Reshaping a nanobody against a COX assembly protein

A leucine on one helix of the COX assembly mitochondrial protein from Zingiberales lay against two loops of the starting nanobody, with an arginine and a valine of the same helix nearby. Nothing here was measured: every structure and every effect on binding is a prediction.

The target, possibly one domain of the protein: MGIEEGGGGASVAIPSGCGSLHRALLECHRRAGDPRQRSVLCRHLNRSLAECVVAECCPEESEAVRSLCSSAGTALKRSQCQRAQLALSVCLSSHQLPDS

The starting nanobody, numbered sequentially: QVQLQESGGGLVQAGGSLRLSCAASGYIFSKNVMGWYRQAPGKEREFVAAINSNGVTLYADSVKGRFTISRDNAKNTVYLQMNSLKPEDTAVYYCAAPFSLLQLLPYWGQGTQVTVSS

Predicted structure:
């Protein structure tokens, strides 16, 4: 089977619950025509898919962000929010395969 | 076209220090989280350290207190200061812009070898 998702591309297994967002993103890329247009025109779908994958793969990190970043807070709470966001980014990146 | 370039690897005695550098293009560097990962022979690539655009950092437990990540936004460069090196730190170290799996191709450097002799 080689790499199921494709060689030098991002070979990320999309959780089943995120399949419709993934298909919508692929369709948006097809309609946009070139890479710069894709990064601008499909940005909302990119974000939605990332949020979906994060919820499936990084639920604890996602919950920390929701809890610490969802309300007006003190300087301490805002600092905790930034740290939670960093931890989420790390978790997401740690589930990505290296470019090969 | 190289978008991330690591340097500073080499051979060092246990207990020694090295400083790794990673130069990045501006559009990769600006608002992105930047990080360091490493891969020892026969093992999976593992997280080492990350820093966001505001200077907030995160470290793997195995390197806390010994490694320090920092960034120089004017030079679009991120650094990993590695102190008190152990043979277990021997690996290829990769700089990464692990912002989003939605880029479909995360940006990784070519890697720089760090070898810690006992």
């Amino acid at each position: 089977m080689g790499i199921e998702e494709g060689g030098g591309g991002a070979s990320v297994a999309i959780p089943s619950g995120c399949g419709s967002l993934h298909r919508a993103l692929l369709e948006c890329h097809r309609r946009a025509g070139d890479p710069r247009q894709r990064s601008v025109l499909c940005r909302h779908l990119n974000r939605s898919l990332a949020e979906c994958v994060v919820a499936e793969c990084c639920p604890e990190e996602s919950e920390a962000v929701r809890s610490l970043c969802s309300s007006a807070g003190t300087a301490l709470k805002r600092s905790q929010c930034q740290r939670a966001q960093l931890a989420l980014s790390v978790c997401l990146s740690s589930h990505q395969l290296p470019d090969s | 076209q190289v978008q991330l370039q690591e340097s500073g690897g080499g051979l060092v005695q246990a207990g020694g220090s090295l400083r790794l550098s990673c130069a990045a293009s501006g559009y990769i560097f600006s608002k992105n989280v930047m990080g360091w990962y490493r891969q020892a022979p026969g093992k999976e690539r593992e997280f080492v350290a990350a820093i966001n655009s505001n200077g907030v950092t995160l470290y793997a437990d195995s390197v806390k207190g010994r490694f320090t990540i920092s960034r120089d936004n004017a030079k679009n460069t991120v650094y990993l200061q590695m102190n008190s090196l152990k043979p277990e730190d021997t690996a290829v170290y990769y700089c990464a812009a692990p912002f989003s799996l939605l880029q479909l191709l995360p940006y990784w450097g070519q890697g720089t070898q760090v070898t810690v002799s006992s």

That leucine was the target's Leu86. Each round made substitutions in the reference, the best binder so far, and was compared with it.

The first round made Ser100→Gln and Leu105→Ile in CDR3, where neither residue had a steady partner. Following these substitutions, the complex was predicted to be about equally stable. The pose shifted, bringing the binder's Phe99 to the target's Ser93 and Gln96, but Gln100 found no partner and Ile105 only grazed the target's Val12. Neither was kept.

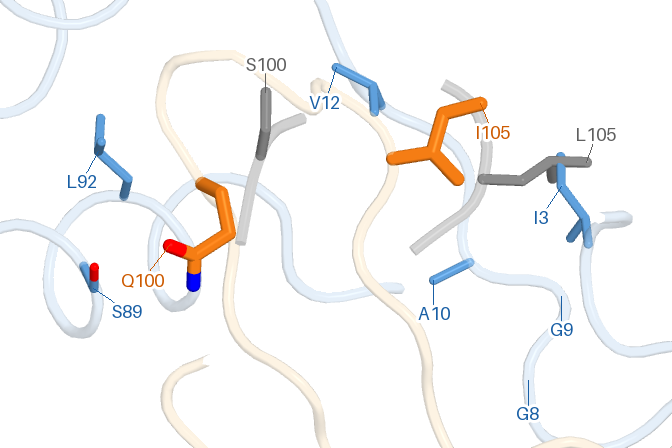
Ser100→Gln and Leu105→Ile near the target's Val12 and Ser89, with old side chains gray, new ones orange and target residues blue. Dashes in these pictures mark polar contacts in a single prediction; only those that persist from model to model count as bonds in the text.

Next came Val56→Ile and Leu58→Met in CDR2, with Ser100→Gly. Val56 had rested on the target's Arg83 and Leu58 on Leu86, Ala87 and Val90, while Ser100 was free. Relative to the reference, the trio strengthened the predicted association and was carried forward. Ile56 also reached the target's Gln82, Met58 covered the same patch, and Gly100 brushed Ser89. Isoleucine's extra carbon may have buried more of the helix, though no substitution was tested alone.

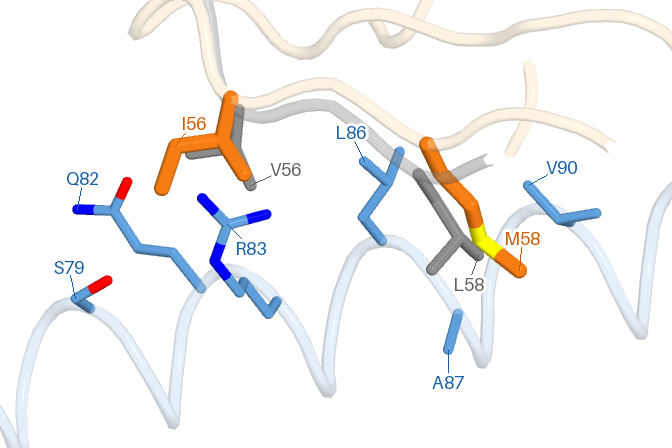
Val56→Ile and Leu58→Met beside the target's Gln82, Arg83, Leu86 and Val90.

Phe99→His and Leu101→Met replaced light contacts, the former with the target's Ser89 and Ser93, the latter with Ala50 and Val54. If both were made, binding would probably be little changed. His99 had no steady partner and Met101 skimmed the target's Met1 in a shifted pose. Little packing seemed to be at stake, and the reference stood.

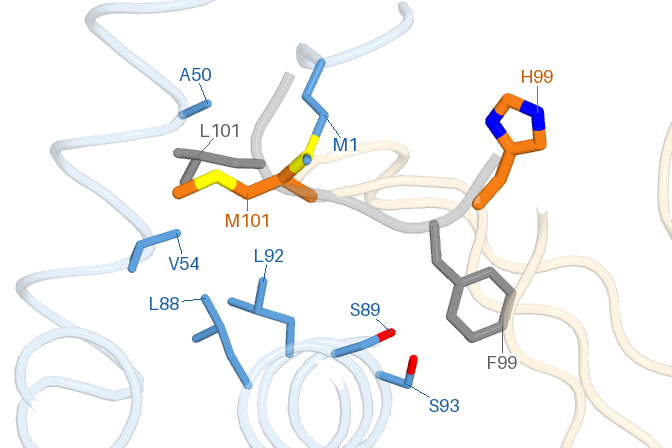
Phe99→His and Leu101→Met with the target's Met1, Ala50, Ser89 and Ser93.

Asn52→Leu was paired with Leu104→Gln. Asn52 had grazed the target's Gln82 and Leu86, and Leu104 had lain on Leu49 and Ala50. The pair was predicted to render the binder less potent and was dropped. No reliable pose emerged. An amide would plausibly suit that nonpolar patch poorly, but Leu52 could equally have been responsible.

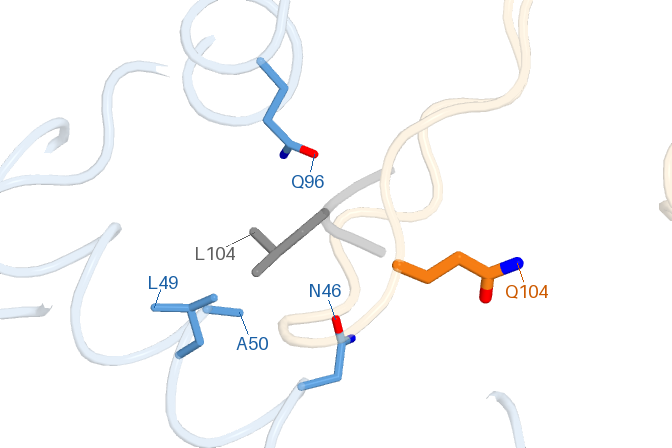
Leu104→Gln, laid onto the earlier pose, near the target's Leu49 and Ala50.

Val33→Lys in CDR1 and Ile56→Glu altered residues sitting on the target's Leu86 and on Gln82 and Arg83, respectively. The variant was predicted to bind far worse and was discarded. It could not be placed with confidence. Glutamate might have paired with the target's arginine, but burying charges beside a leucine probably cost too much.

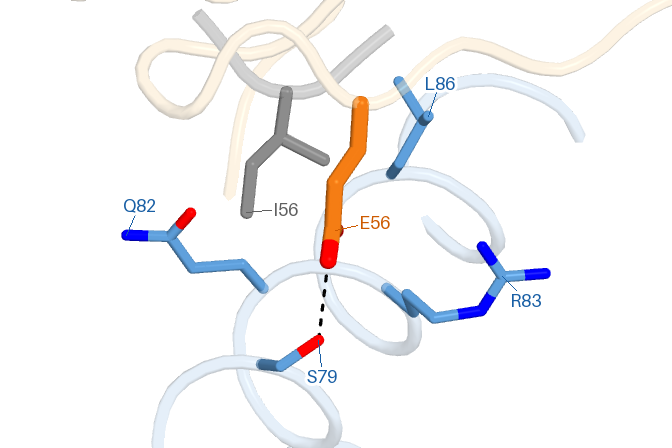
Ile56→Glu beside the target's Gln82, Arg83 and Leu86.

Asn54→Gln lengthened a CDR2 side chain that hydrogen-bonded to the target's Gln82. Following it, the modelled complex was about as stable. Gln54 lost the bond, while the pose shifted and the binder's Leu101, Leu104 and Trp108 gained contacts, perhaps in compensation. Asn54 stayed.

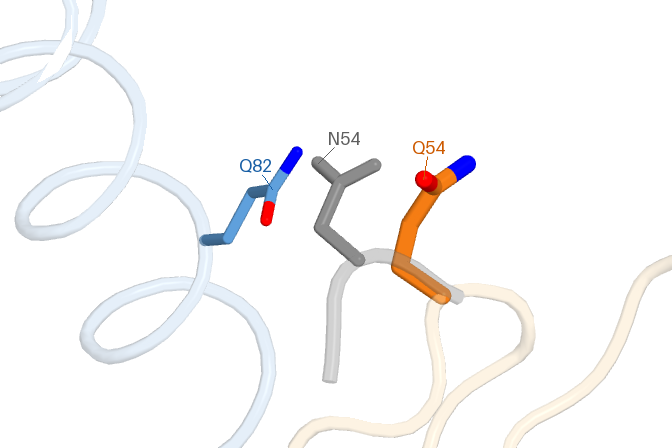
Asn54→Gln next to the target's Gln82.

Leu101→Val and Leu105→Phe followed, the first leucine having brushed the target's Ala50 and Val54, the second His29 and Gln96. Relative to the reference, they left the predicted association essentially unaltered and were not retained. Val101 remained loosely engaged. Phe105 settled on the target's Val12, a nonpolar match that brought no evident net gain.

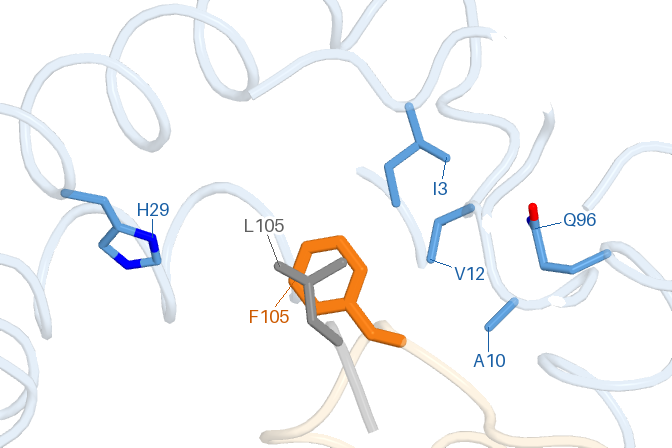
Leu105→Phe among the target's Val12, His29 and Gln96.

Asn54→Gly, Met58→Leu and Leu101→Pro changed the residues bonded to the target's Gln82, covering Leu86, Ala87 and Val90, and grazing Ala50 and Val54. With all three, binding would probably be much the same. Gly54 lost contact, Leu58 covered what methionine had, and Pro101 just reached the target's Ala50. The Asn54 bond thus looked dispensable and position 58 tolerant of either chain. The reference was unchanged.

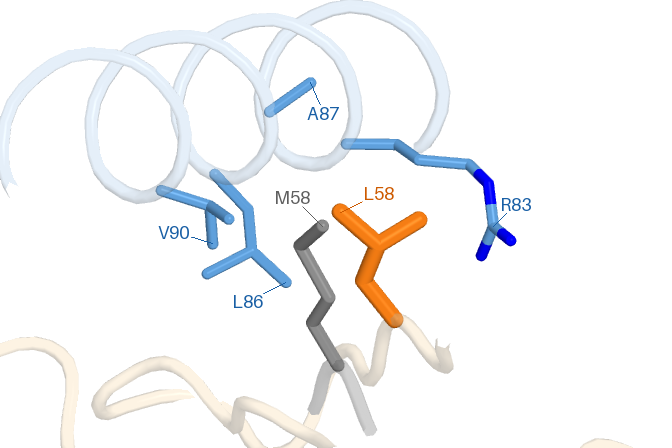
Met58→Leu over the target's Leu86, Ala87 and Val90.

Leu102→Phe and Pro106→Leu came next in CDR3. Leu102 had made a backbone hydrogen bond to the target's Asn46, and Pro106 had rested on Gln96. The pair was predicted to make the binder more potent and entered the reference. In a shifted pose, Phe102 spread across the target's Arg47, Ala50, Glu51 and Val54, and Leu106 added Ser93. The binder's Leu101 and Leu104 also found new packing. Alanine leaves room on a helix surface, which a broad ring may have filled.

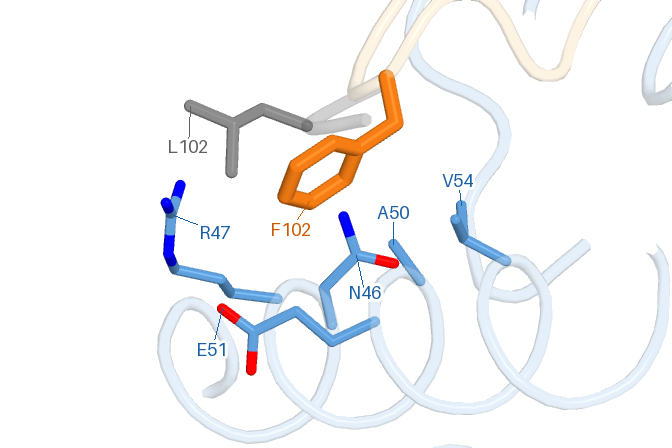
Leu102→Phe against the target's Arg47, Ala50, Glu51 and Val54.

Ile56→Leu was then combined with Phe102→Leu, changing the residues on the target's Gln82 and Arg83 and on the Ala50 patch. This variant bound worse in the prediction and was set aside. Leu56 added the target's Leu86, but the binder's Asn54 left Gln82, and Leu102 only skimmed Asn46 and Arg47. Losing the ring's coverage was a likely contributor.

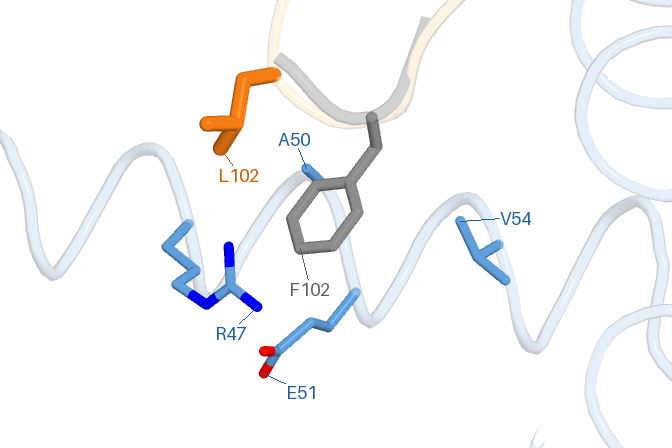
Phe102→Leu near the target's Arg47, Ala50, Glu51 and Val54.

Ile56→Leu, again at the target's Gln82 and Arg83, was also tried with Leu101→Phe, where leucine had packed against Asn46, Arg47 and Ala50. Following these, the computed complex was less stable, and neither was kept. Phe101 held the target's Arg47 and Ala50, while Leu56 again reached Leu86 and the binder's Asn54 lost its packing on Gln82. The recurrence cast suspicion on leucine's different branching at 56, without isolating it.

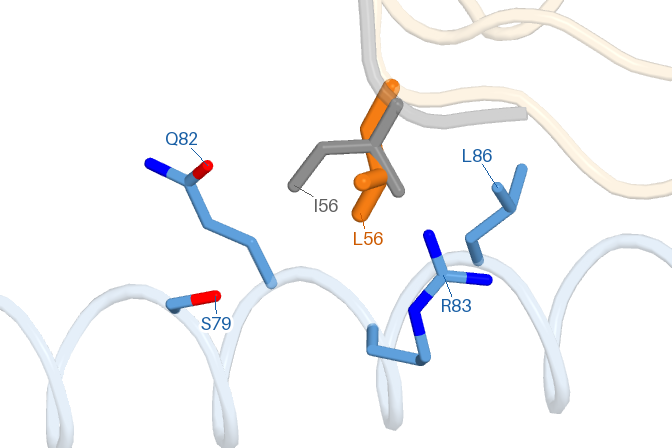
Ile56→Leu beside the target's Gln82, Arg83 and Leu86.

Leu101→Ile was tested alone at that same contact with the target's Asn46, Arg47 and Ala50. It weakened the predicted association, so the reference stood. The pose shifted, Ile101 moved to the target's Leu88 and Leu92, and the binder's Phe102 and Leu104 both left Val54. Branching close to the backbone may have unsettled this version of the loop.

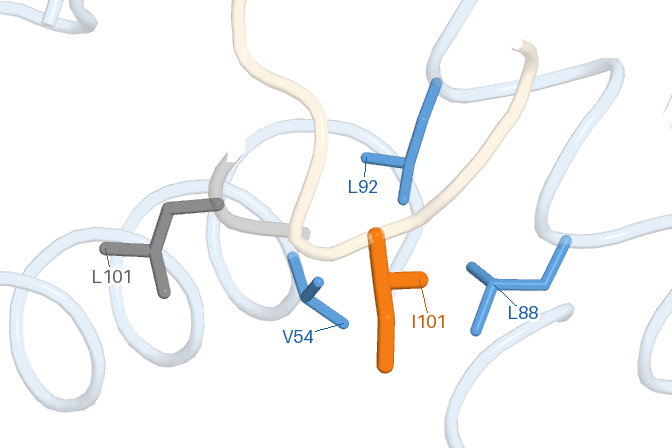
Leu101→Ile, with the old binder laid onto the new pose, near the target's Val54, Leu88 and Leu92.

Leu105→Arg and Leu106→Val replaced residues lying on the target's Glu4 and on Ser93 and Gln96. If both were made, binding would probably be compromised, and they were dropped. Arg105 hydrogen-bonded to the target backbone at Glu4, Gly6 and Gly9, and Val106 added a backbone bond to Ala10. However, the binder's Leu101 and Phe102 lost packing around the target's Arg47. Bonds to a glycine-rich, presumably mobile segment may have been poor compensation.

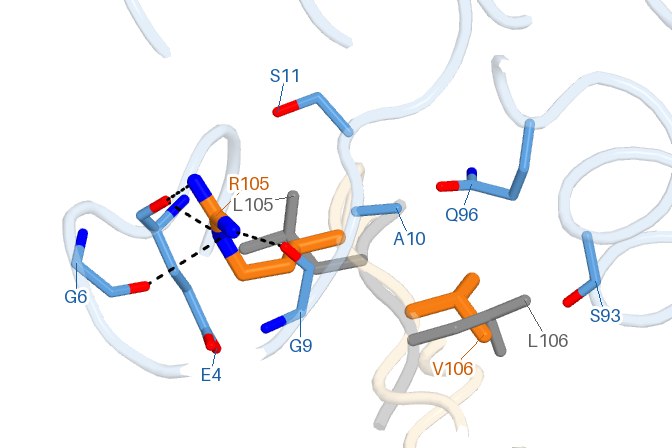
Leu105→Arg and Leu106→Val with the target's Glu4, Gly9, Ala10 and Ser93.

Pro98→Phe changed a residue at the base of CDR3 that scarcely reached the target's Ser89. It was predicted to render the binder more potent and was carried forward. Phe98 lay on the target's Ser89 and Ser93, and the binder's Phe102 gained a backbone bond to Ser89 while leaving Arg47. The small serines probably left room for a flat ring against the helix.

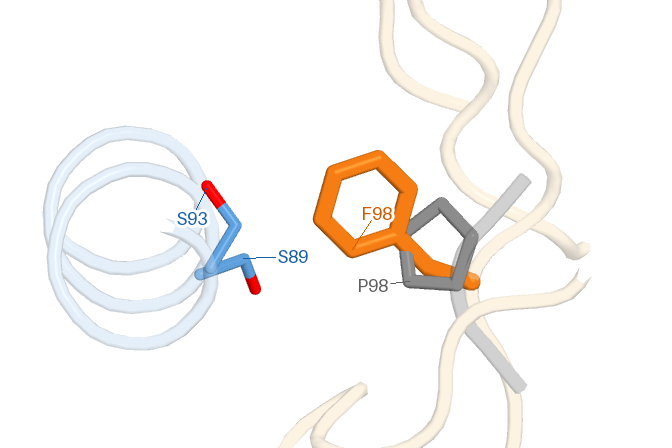
Pro98→Phe over the target's Ser89 and Ser93.

Phe98→Ile exchanged that ring on the target's Ser89 and Ser93 for a branched chain. The variant was predicted to bind far worse and was discarded. Ile98 touched both serines, but the pose shifted, the binder's Tyr37 left Ser93, and its Leu101 left the target's Arg47 and Ala50. Shape apparently mattered beyond hydrophobicity.

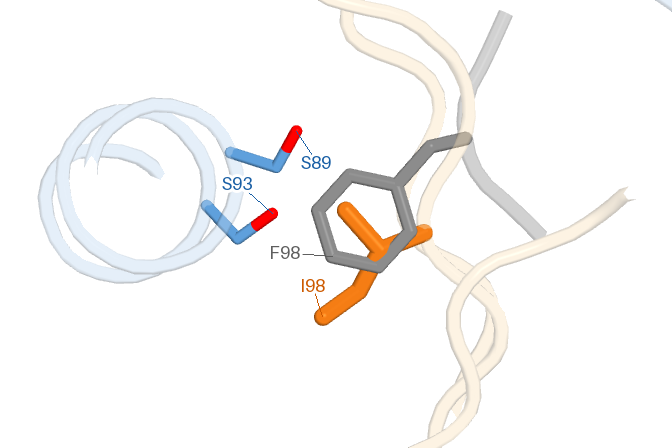
Phe98→Ile at the target's Ser89 and Ser93.

Asn52→Thr, Leu104→Val and Tyr107→Trp came together. Asn52 had grazed the target's Gln82 and Leu86, Leu104 had packed on Leu92 with a backbone bond to Gln96, and Tyr107 had brushed the N-terminal segment. Following them, the predicted complex was far less stable, and none was retained. Without a trustworthy pose the cause stayed open, though valine may have been too short at 104.

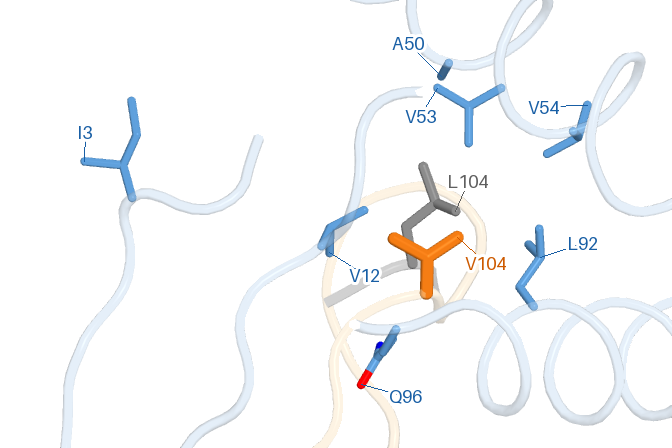
Leu104→Val among the target's Ala50, Leu92 and Gln96.

Leu101→Ile returned alongside Gln103→Asn. Leu101 had been on the target's Arg47 and Ala50, and Gln103 just within reach of Ser89. Relative to the reference, the pair strengthened the predicted association and was adopted. Ile101 kept both partners, Asn103 hydrogen-bonded to the target's Ser89 as the binder's Phe102 gave up its bond there, and the binder's Asn52 bonded to Gln82. The shorter amide may have suited the serine, but Phe98 had also arrived since isoleucine was last tried, so the credit remained uncertain.

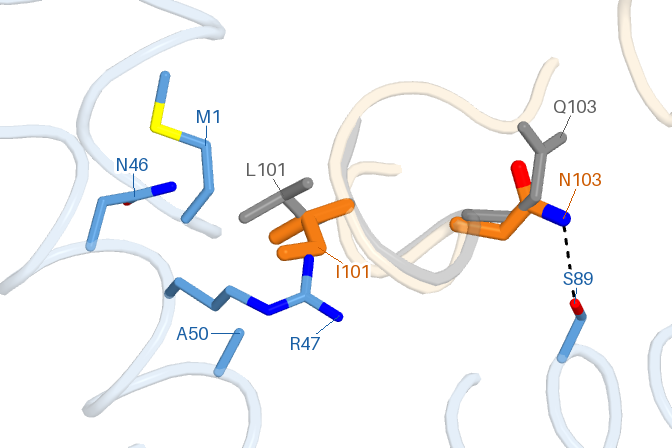
Leu101→Ile and Gln103→Asn with the target's Arg47, Ala50 and Ser89.

Gly100→His added a side chain where there had been no steady target contact. If it were made, binding would probably be severely compromised, so glycine stayed. His100 found no partner, the pose shifted, and the binder's Ile101 left the target's Arg47 and Ala50. The remodelled loop may have needed glycine's small size or flexibility, although the starting loop had accepted serine and glutamine.

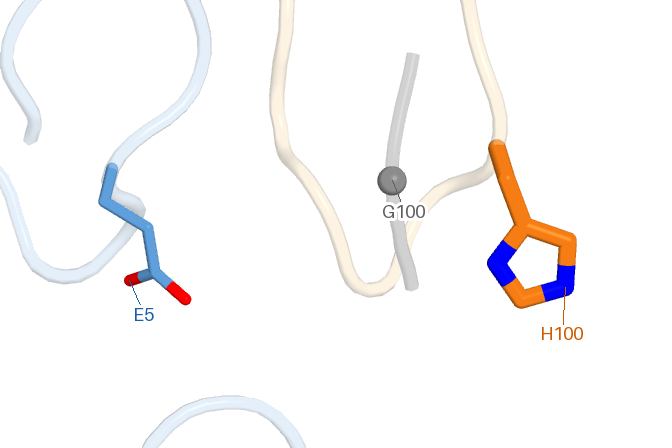
Gly100→His near the target's Glu5.

Phe98→Asn and Leu105→Ile replaced residues lying on the target's Ser89 and Ser93 and on Gly2, Ile3 and Val12. They were predicted to leave the binder far less potent and were dropped. In a shifted pose, Asn98 only grazed the target's Ser89, Ile105 moved to Glu4 and Glu5, and the binder's Ile101 again left Arg47 and Ala50. Losing the ring was a plausible cause, given the result with Ile98.

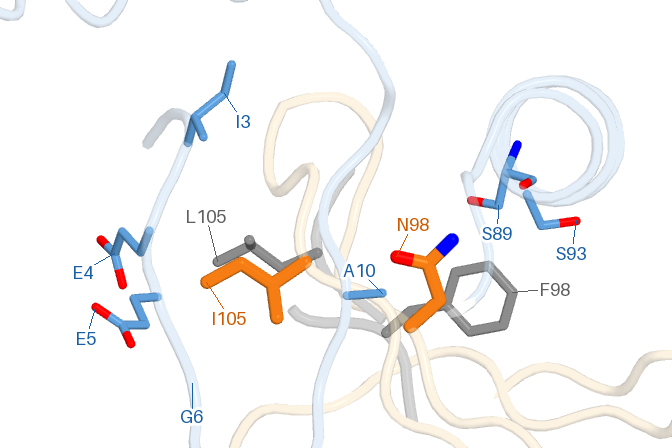
Phe98→Asn and Leu105→Ile with the target's Glu4, Glu5, Ser89 and Ser93.

The best design overall carried Val56→Ile, Leu58→Met, Pro98→Phe, Ser100→Gly, Leu101→Ile, Leu102→Phe, Gln103→Asn and Pro106→Leu. It was predicted to bind far better than the start, through a confidently modelled interface.

Its sequence: QVQLQESGGGLVQAGGSLRLSCAASGYIFSKNVMGWYRQAPGKEREFVAAINSNGITMYADSVKGRFTISRDNAKNTVYLQMNSLKPEDTAVYYCAAFFGIFNLLLYWGQGTQVTVSS

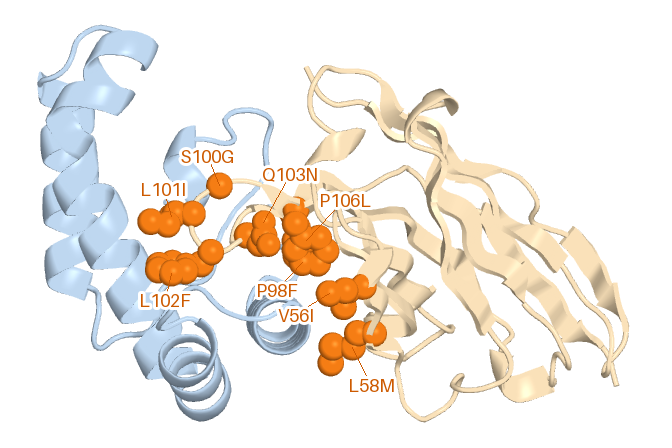
The final complex, with the target pale blue, the binder pale orange and the side chains that differ from the start as orange spheres.

The predictions favored nonpolar coverage of two target helices. On the helix running from Gln82 to Ser93, they favored the binder's Val33, Phe47, Ile56 and methionine or leucine at 58, with a ring at 98 over the serines. On the helix bearing Arg47, Ala50 and Val54, they favored an aliphatic residue at binder position 101, phenylalanine at 102 and leucine at 104, with leucines at 105 and 106 covering the target's N-terminal segment and Ser93. Short amides at binder positions 52 and 103 supplied hydrogen bonds to the target's Gln82 and Ser89, although these and several other preferences rested on combined substitutions.

The predictions argued against charges introduced together at binder positions 33 and 56, against replacing the ring at 98, and against histidine in place of Gly100. Above all, they disfavored changes that pulled CDR3 off the target's Arg47 and Ala50, even when new contacts appeared elsewhere.